The target is a DUF4915 domain-containing protein from the FCB group: MRRSRFNGGHMRIRNYWRYPGCGPHAAAYLGDGLVAAPSKYGNRITFWNVSDIKRPELVADLPDRPDCQSVAFCNGYLMVGSDRGIESMRFSKADLVPIDCSAFAPEVNDFEVAADTVLAVSKRNVIKVVRVENDGKLTEIGVREDVLARCHGASHEGSLVGVTGFRGDGKVETPLSLFPDAVDEDGRFTDPCGWTLANGGEPSRWYMNISNRIILYRKRAYVATGISRIQDPRREWLLDPSVTVLNVEYPDAPEFLGNYPCTGSATCTGLYLDRDRECLIVGSGNIVRRFDIDGDLLHETDRLAFPYGDFGDGYPRAPTIHDVCKTDLICDGLPVFFAGAQATDDLYLFTV

Our starting minibinder has 81 residues: MKELVRRSKELYKEIEEKSKDDDIIQFVYIIVVLLEYRGEDEEAIRLIRDLFNEIRYILEKINDPAVDTIDELIKLVDPHV

Predicted structure:
């Protein structure tokens, strides 16, 4: 019996809806059937109850969050990143109550959480660490500006922090800063001014101009690479968006392990690590892809193309899926994921 | 192809001067680079059109002054617009 090249083709849209102006740029699961959709260009964040997959319900539409790109949960509080800063909020029975806000740079692009601390990164060459107190108030731990010209993503594993982004100098290298001493014995991020930049700020030998989301996992860095002039030094110059894999066991000398093209996509932005199934779910233009982790290798085993939107101007728009998140919902025996499409104002529930 | 790439670089400079959004400026730069290296690949041109259309939607949504310049870029890669 011949098997499909993709493992059964299980990825499938289960529901979708449109909320005009929502323009989702990111996606987060909050538990109890609740999802969040921050909107960079809609200047808002929307919250949905998707407990009944067939009947999504708007729970809240929180305006006046310009450039809203990041959401996380830390010490029992919802964290929202926008040009307002790093906000903490109480989320209880669909009530959203802002508690505190720590000033930061515009374009807060990602949050990484370690214990009761949050690392925020900005596209203005700055990172900040705050502690979320038991009452939701924020204690500012530190700020650091010599990381990357623009910071796009952050991840940690053990005491190692990795920050991705853009160097701004046009060189064909992977923008990645590694800090092996960023997390203390209590599992908290420390003051970033004290972190050692392990790779010296020197360009790595991997060739891409822009790196987006990053996941550190089992001493590997998985990096979503945007459009780049150079992808893989073992091949002629490639400009495909891709997932790049680095060995970061020795942070002073990261090692290029491979580059996995997202063929048919114009971008590669989001990464979600499904630890239960040892796979990466990748946002790459209008296609979400499943890459199974096999040691140092990745295998694309499934994909789902999201439909173009028709807006009456004769030119259908491709929905760009920047991020995805896993829920705890199950449909037909498969986990349900949530995503949104910025250019079409669409929201999706799909199985992987 | 040489003239299309030259014109696209000129239009990128206009985007860099006009646009209020640094992400859009960066996206246009990357797309112009992609056009230079993959401009004879029909699938790459389709993806470039899709990206420019998304950028146009965003620029229009935020009332960015570079929207007219992105329209010229769209015409370079899709003469039916």
């Amino acid at each position: 019996m011949r098997r499909s090249r993709f493992n059964g083709g299980h990825m499938r849209i289960r529901n979708y809806w449109r909320y005009p102006g929502c323009g989702p740029h990111a996606a987060a699961y909050l538990g109890d059937g609740l999802v969040a959709a921050p909107s960079k260009y809609g200047n808002r964040i929307t919250f949905w109850n998707v407990s009944d997959i067939k009947r999504p319900e708007l729970v809240a539409d929180l305006p006046d969050r310009p450039d809203c790109q990041s959401v996380a949960f830390c010490n029992g509080y919802l964290m929202v990143g926008s040009d307002r800063g790093i906000e903490s909020m109480r989320f209880s029975k669909a009530d959203l109550v802002p508690i505190d806000c720590s000033a930061f740079a515009p374009e807060v692009n990602d949050f990484e959480v370690a214990a009761d601390t949050v690392l925020a990164v900005s596209k203005r060459n700055v990172i900040k660490v705050v502690r979320v107190e038991n009452d939701g108030k924020l204690t500012e731990i530190g700020v650091r500006e010599d990381v990357l010209a623009r910071c796009h993503g952050a991840s940690h594993e053990g005491s190692l922090v990795g920050v991705t982004g853009f160097r701004g100098d046009g060189k064909v290298e992977t923008p990645l800063s590694l800090f092996p001493d960023a997390v203390d014995e209590d599992g908290r991020f420390t003051d970033p001014c004290g972190w050692t930049l392990a790779n010296g700020g020197e360009p790595s030998r991997w060739y891409m101009n822009i790196s987006n989301r990053i996941i550190l996992y089992r001493k590997r860095a998985y990096v979503a690479t945007g459009i780049s002039r150079i992808q893989d030094p073992r091949r002629e110059w490639l400009l495909d968006p891709s997932v790049t894999v680095l060995n970061v066991e020795y942070p002073d000398a990261p090692e290029f392990l491979g580059n996995y093209p997202c063929t048919g996509s114009a971008t590669c932005t989001g990464l979600y690590l499904d630890r239960d199934r040892e796979c990466l779910i990748v946002g790459s233009g209008n296609i979400v892809r499943r890459f199974d982790i096999d040691g140092d290798l990745l295998h694309e085993t499934d994909r789902l193309a999201f439909p173009y939107g028709d807006f009456g101007d004769g030119y259908p728009r491709a929905p760009t899926i920047h991020d995805v998140c896993k829920t705890d919902l199950i449909c037909d025996g498969l986990p349900v994921f949530f995503a949104g499409a910025q250019a079409t104002d669409d929201l999706y529930l799909f199985t992987v | 192809m040489k003239e299309l790439v030259r014109r696209s670089k000129e239009l990128y400079k206009e985007i860099e001067e006009k646009s209020k959004d640094d992400d859009i400026i960066q996206f246009v730069y990357i797309i112009v680079v992609l056009l230079e290296y993959r401009g004879e690949d029909e699938e790459a041109i389709r993806l470039i059109r899709d990206l420019f259309n998304e950028i146009r939607y965003i620029l229009e949504k935020i009332n960015d002054p570079a929207v007219d310049t992105i329209d010229e870029l769209i015409k370079l890669v899709d003469p039916h617009v």

Let's look at the site. The binder meets it mainly through helices 2 and 3. On helix 2, Asp23 faces the target's positively charged Lys40, Lys123 and Arg150, while Gln26 and Ile30 lie against a hydrophobic patch made of the target's Phe166, Ile210 and Ile227. Helix 3 runs from the target's Ala266, past Thr320, to Tyr41.

Each design modifies the best one so far, which we'll call the baseline. All the structures and effects here are computed predictions, untested by experiment.

## Design 1: D21L, D23W, R46L

We begin with D21L, D23W and R46L, and get a large predicted loss. Leucine cannot keep binder Asp21's hydrogen bond to the target's Tyr41, and tryptophan cannot keep Asp23's salt bridges to the positive cluster. Arg46 only grazed the target. Losing the acids is a plausible cause, but there is no reliable pose to check.

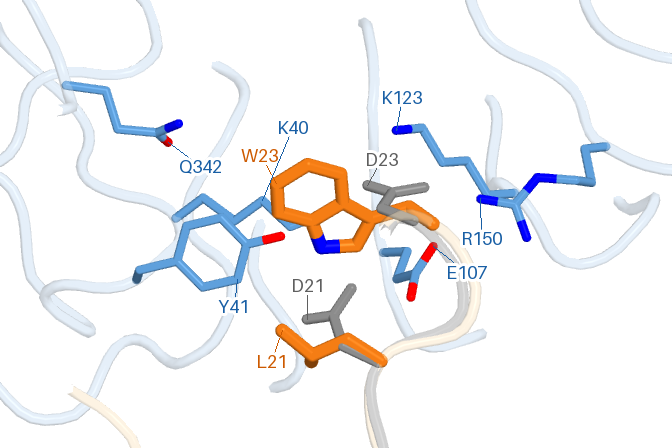
D23W and D21L laid onto the baseline pose, with old side chains gray, new ones orange, and target residues, including Lys40, Tyr41 and Lys123, blue. Here and below, any dashes link polar atoms that lie close in one sampled model; only those that persist from model to model count as bonds in the text.

## Design 2: Y37W, E54D

Y37W with E54D comes out behind in the prediction. On helix 2, tryptophan keeps the contact with the target's Leu239 and adds Arg229. On helix 3, aspartate loses glutamate's hydrogen bond to target Thr320 and its packing against Ala343. The charge is the same but the side chain is a carbon shorter, so reach may be the problem.

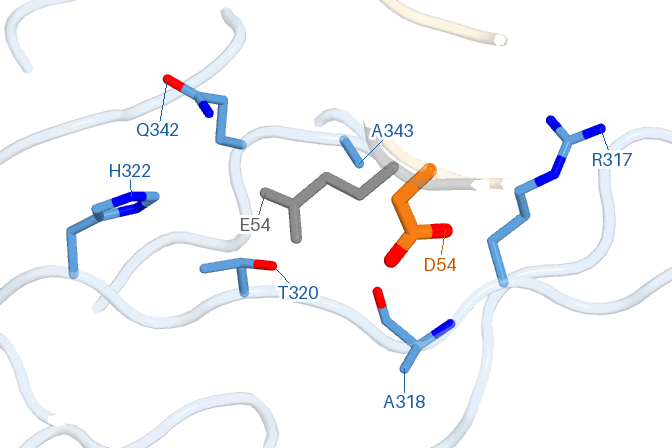
E54D beside the target's Arg317, Thr320 and Ala343.

## Design 3: Y57D, K61H

With Y57D and K61H, the modelled interaction gets much weaker. In the baseline's helix 3, Tyr57 rests against the target's Arg317 and Ala343, while Lys61 lies on Tyr41 and pairs with Asp345. No dependable pose emerges, so we can only infer that giving up the tyrosine ring and the long, positive side chain together is costly.

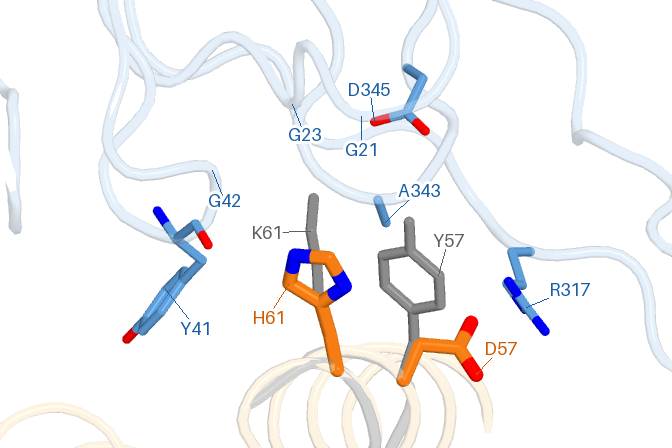
K61H and Y57D laid onto the baseline pose, near the target's Tyr41, Arg317 and Asp345.

## Design 4: R46F, Y57F

Together, R46F and Y57F are predicted to weaken binding. Binder Phe46 finds no lasting partner. Phe57 keeps tyrosine's packing and even adds the target's Phe311, so the contacts don't readily explain this loss.

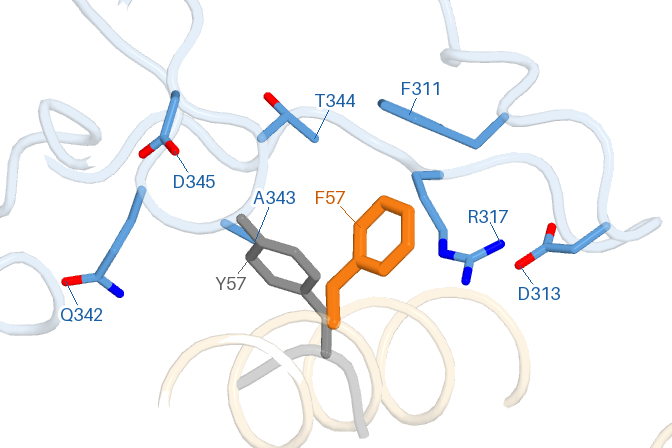
Y57F among the target's Phe311, Arg317 and Ala343.

## Design 5: D23W, I62R

Now pair D23W with I62R: a predicted loss. Binder Trp23 settles against the target's Arg150 and Phe166, but the salt bridges are gone. Arg62 touches target Tyr41 as isoleucine did. Elsewhere, the binder's Asp21 lets go of Tyr41, and its Arg56 approaches the like-charged target Arg317. The new packing seems a poor exchange for charge pairing.

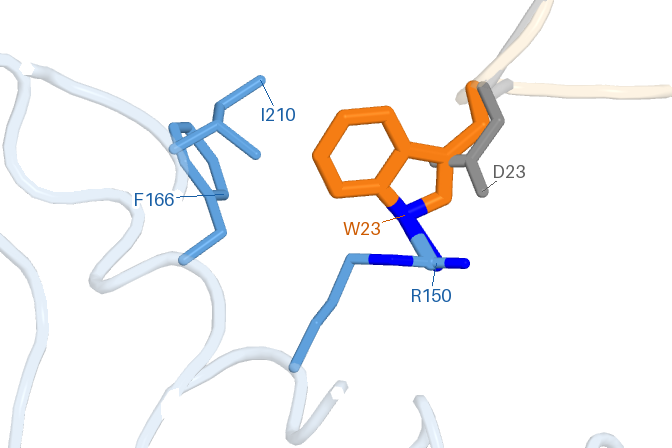
D23W near the target's Arg150, Phe166 and Ile210, with the old binder laid onto the new pose.

## Design 6: L47V, H80Y

L47V and H80Y leave us behind in the prediction. Leu47, on helix 3, spans the target's Gly264, Ser265 and Ala266, whereas the shorter valine reaches only Ala266. Binder position 80 has no persistent contact either way, making the trimmed leucine the likelier cause.

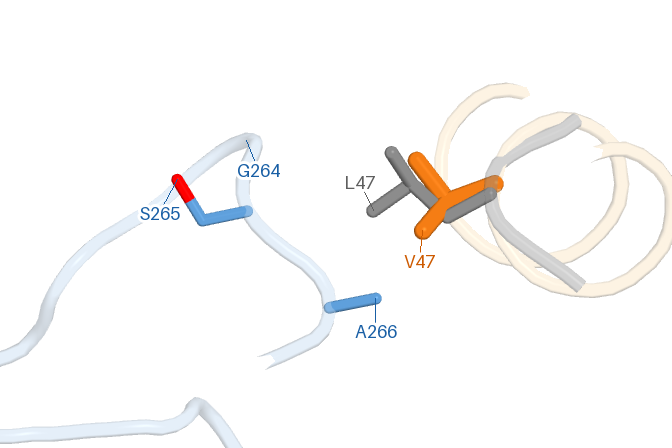
L47V beside the target's Gly264, Ser265 and Ala266.

## Design 7: Q26V, I58M

Q26V with I58M comes out about level in the prediction. On helix 2, valine keeps the target's Phe166 but loses Ile210. On helix 3, flexible methionine keeps target Tyr41 and adds Gln342. These effects may cancel, or both may be small. The baseline stays.

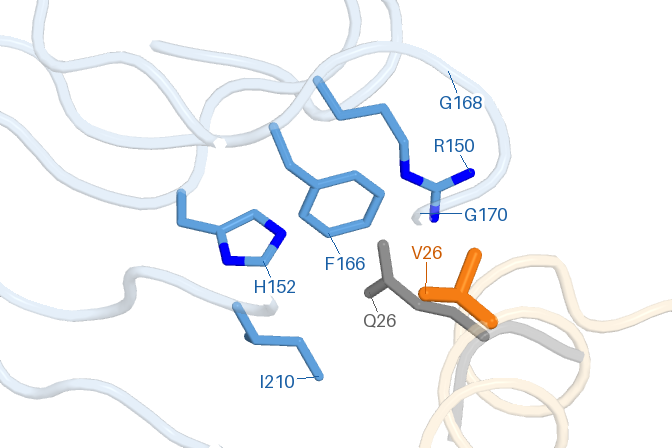
Q26V near the target's Phe166 and Ile210.

## Design 8: D23Y, L51I

D23Y and L51I are predicted to weaken binding sharply. Tyrosine removes the binder's negative charge at the positive cluster, and isoleucine reshapes the side chain that sat on target Ala266. The lost charge is the natural suspect, though the binder cannot be placed with confidence.

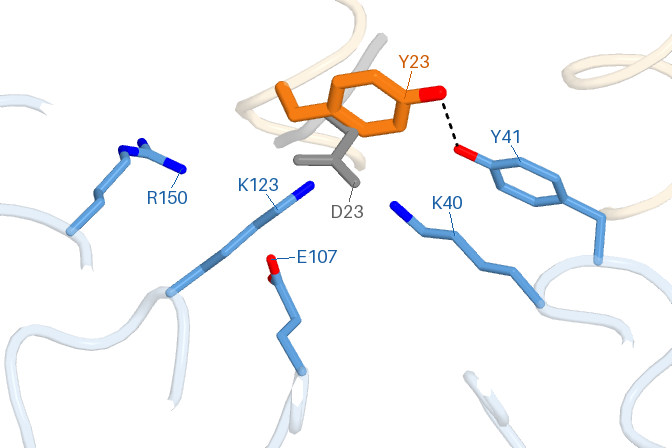
D23Y with the target's Lys40, Lys123 and Arg150.

## Design 9: L34F, L51W, K61M

When we combine L34F, L51W and K61M, the modelled interaction gets weaker. Both new rings find something: Phe34 meets the target's Ile227, and Trp51 reaches Thr267 as well as Ala266. Met61 stays on target Tyr41 but, being neutral, loses the salt bridge to Asp345. Either that loss or the extra bulk could be responsible; new contacts alone don't guarantee a gain.

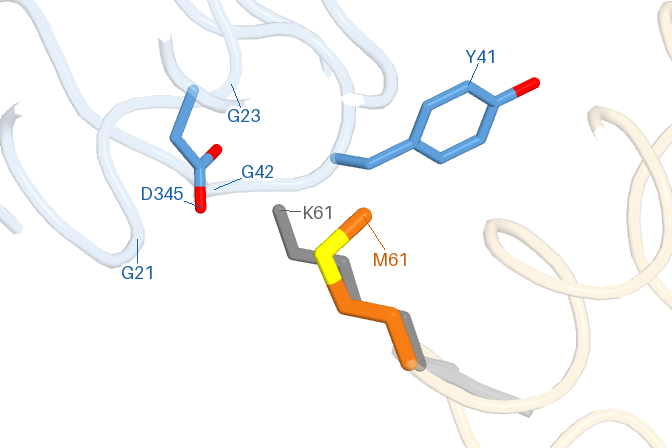
K61M beside the target's Tyr41 and Asp345.

## Design 10: D23L, Y37A, R46E

D23L, Y37A and R46E bring a large predicted loss. Leucine cannot form Asp23's salt bridges, alanine lacks the ring that covered target Leu239, and glutamate reverses a charge near target Tyr308. Without a trustworthy pose we can't divide the blame, but notice that binder Asp23 is missing again.

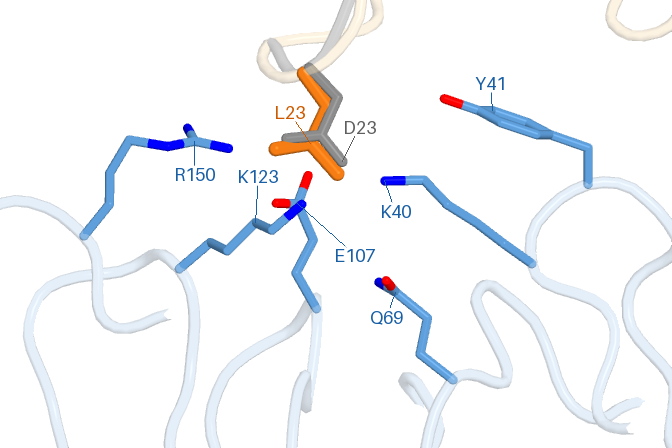
D23L laid onto the baseline pose, facing the target's Lys40, Lys123 and Arg150.

## Design 11: E54N, Y57D

E54N plus Y57D falls behind in the prediction. The new contacts look reasonable: Asn54 hydrogen-bonds to the target's Thr320 and the Ala318 backbone, and Asp57 pairs with Arg317. But both binder positions stop packing against Ala343. Polar groups must shed water to pair up, so perhaps these bonds don't repay the lost packing.

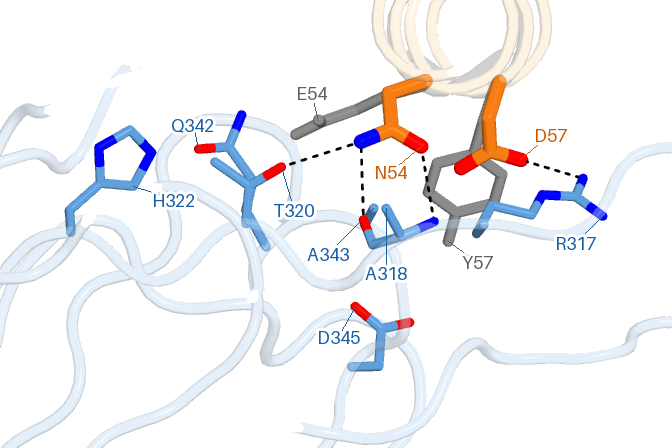
E54N and Y57D near the target's Arg317, Ala318, Thr320 and Ala343.

## Design 12: D22E, Y57W

D22E and Y57W leave predicted binding essentially unchanged. Binder Asp22 sat near the target's like-charged Glu107, while the longer glutamate pairs with Arg150. Trp57 keeps target Ala343 and trades Arg317 for Gln342. Packing lost at the binder's Asp21, Tyr37 and Glu54 may offset any benefit. Our baseline is still the starting sequence.

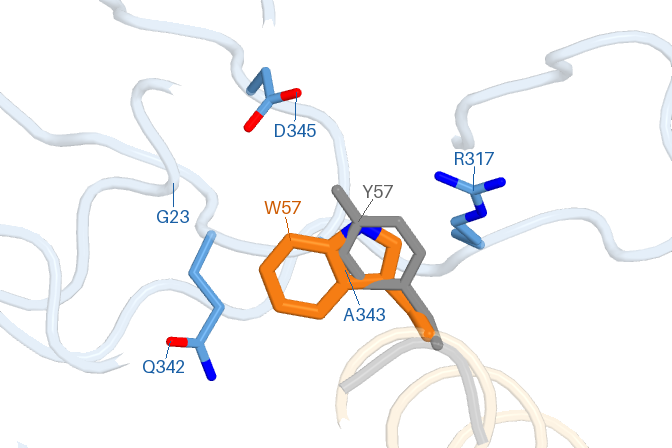
Y57W among the target's Arg317, Gln342 and Ala343.

## Design 13: Q26R, K61Y

Q26R with K61Y comes out ahead in the prediction. Arg26 keeps the target's Ile210 and reaches Asn212 with a hydrogen bond. Tyr61 gives up the salt bridge to target Asp345 but packs against Gly42 as well as Tyr41, a surface that may suit a flat ring.

The binder's acids also rearrange: Asp22 now pairs with the target's Lys123 and Arg150, while Asp23 leaves Arg150 and escapes the repulsive Glu107. We can't credit either change alone, and both enter the baseline.

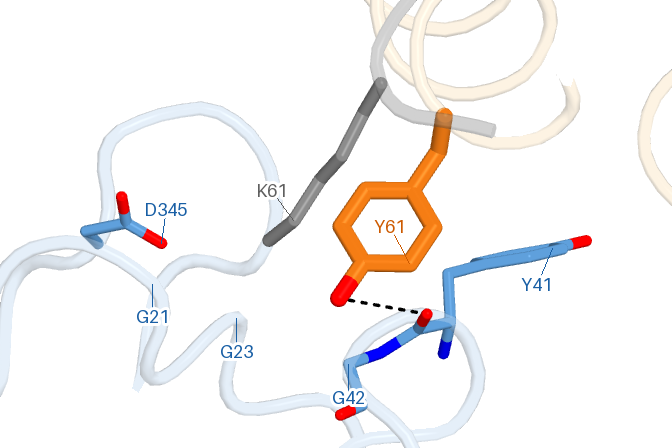
K61Y beside the target's Tyr41, Gly42 and Asp345.

## Design 14: K9E, F27N, D78E

Adding K9E, F27N and D78E gives a predicted gain over that new baseline. Positions 9 and 78, on helices 1 and 4, make no sustained target contact before or after. On helix 2, Asn27 only brushes target Thr267, where phenylalanine packed, and binder Glu43 loses a hydrogen bond to the target's Gly264 backbone. The contacts don't account for the improvement. All three changes are kept.

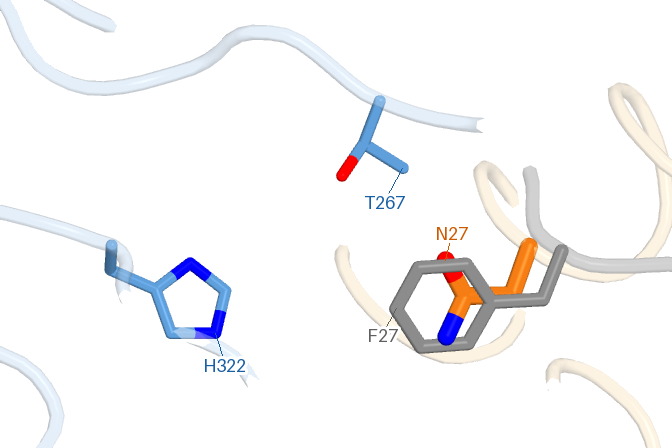
F27N near the target's Thr267 and His322.

## What this target wants

Design 14 is the best overall, carrying K9E, Q26R, F27N, K61Y and D78E. It comes out far ahead of the start in the prediction, with a confidently modelled interface.

Here is its sequence: MKELVRRSEELYKEIEEKSKDDDIIRNVYIIVVLLEYRGEDEEAIRLIRDLFNEIRYILEYINDPAVDTIDELIKLVEPHV

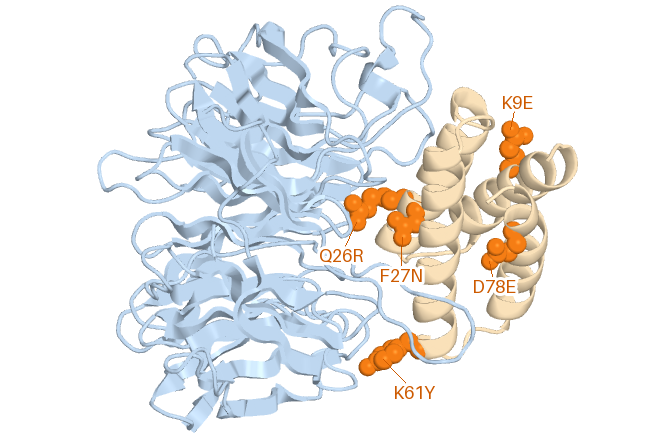
The final complex, with the target pale blue, the binder pale orange, and side chains that differ from the start as orange spheres.

So what do the predictions favor? Changes always came in groups, so each lesson is an inference. First, they favor acids at binder positions 21 to 23, facing the target's Lys40, Lys123 and Arg150. Every design that replaces Asp23 falls behind.

Along helix 2, the favored design has a long hydrogen-bond donor, Arg26, reaching target Asn212. Hydrophobic side chains at 30, 33 and 34 cover target Ile227, while the binder's Tyr29 and Tyr37 combine packing with hydrogen bonds to the target's backbone.

Along helix 3, the predictions favor leucine at 47 across the target's Gly264 to Ala266, glutamate at 54 reaching Thr320, and tyrosine at 57 against Arg317 and Ala343, where tryptophan may also serve. Tyrosine at 61, against the target's Tyr41 and Gly42, does well alongside Arg26.

They argue against hydrophobic replacements for Asp23, shorter side chains at 47 or 54, and aspartate at 57, even when it gains a salt bridge.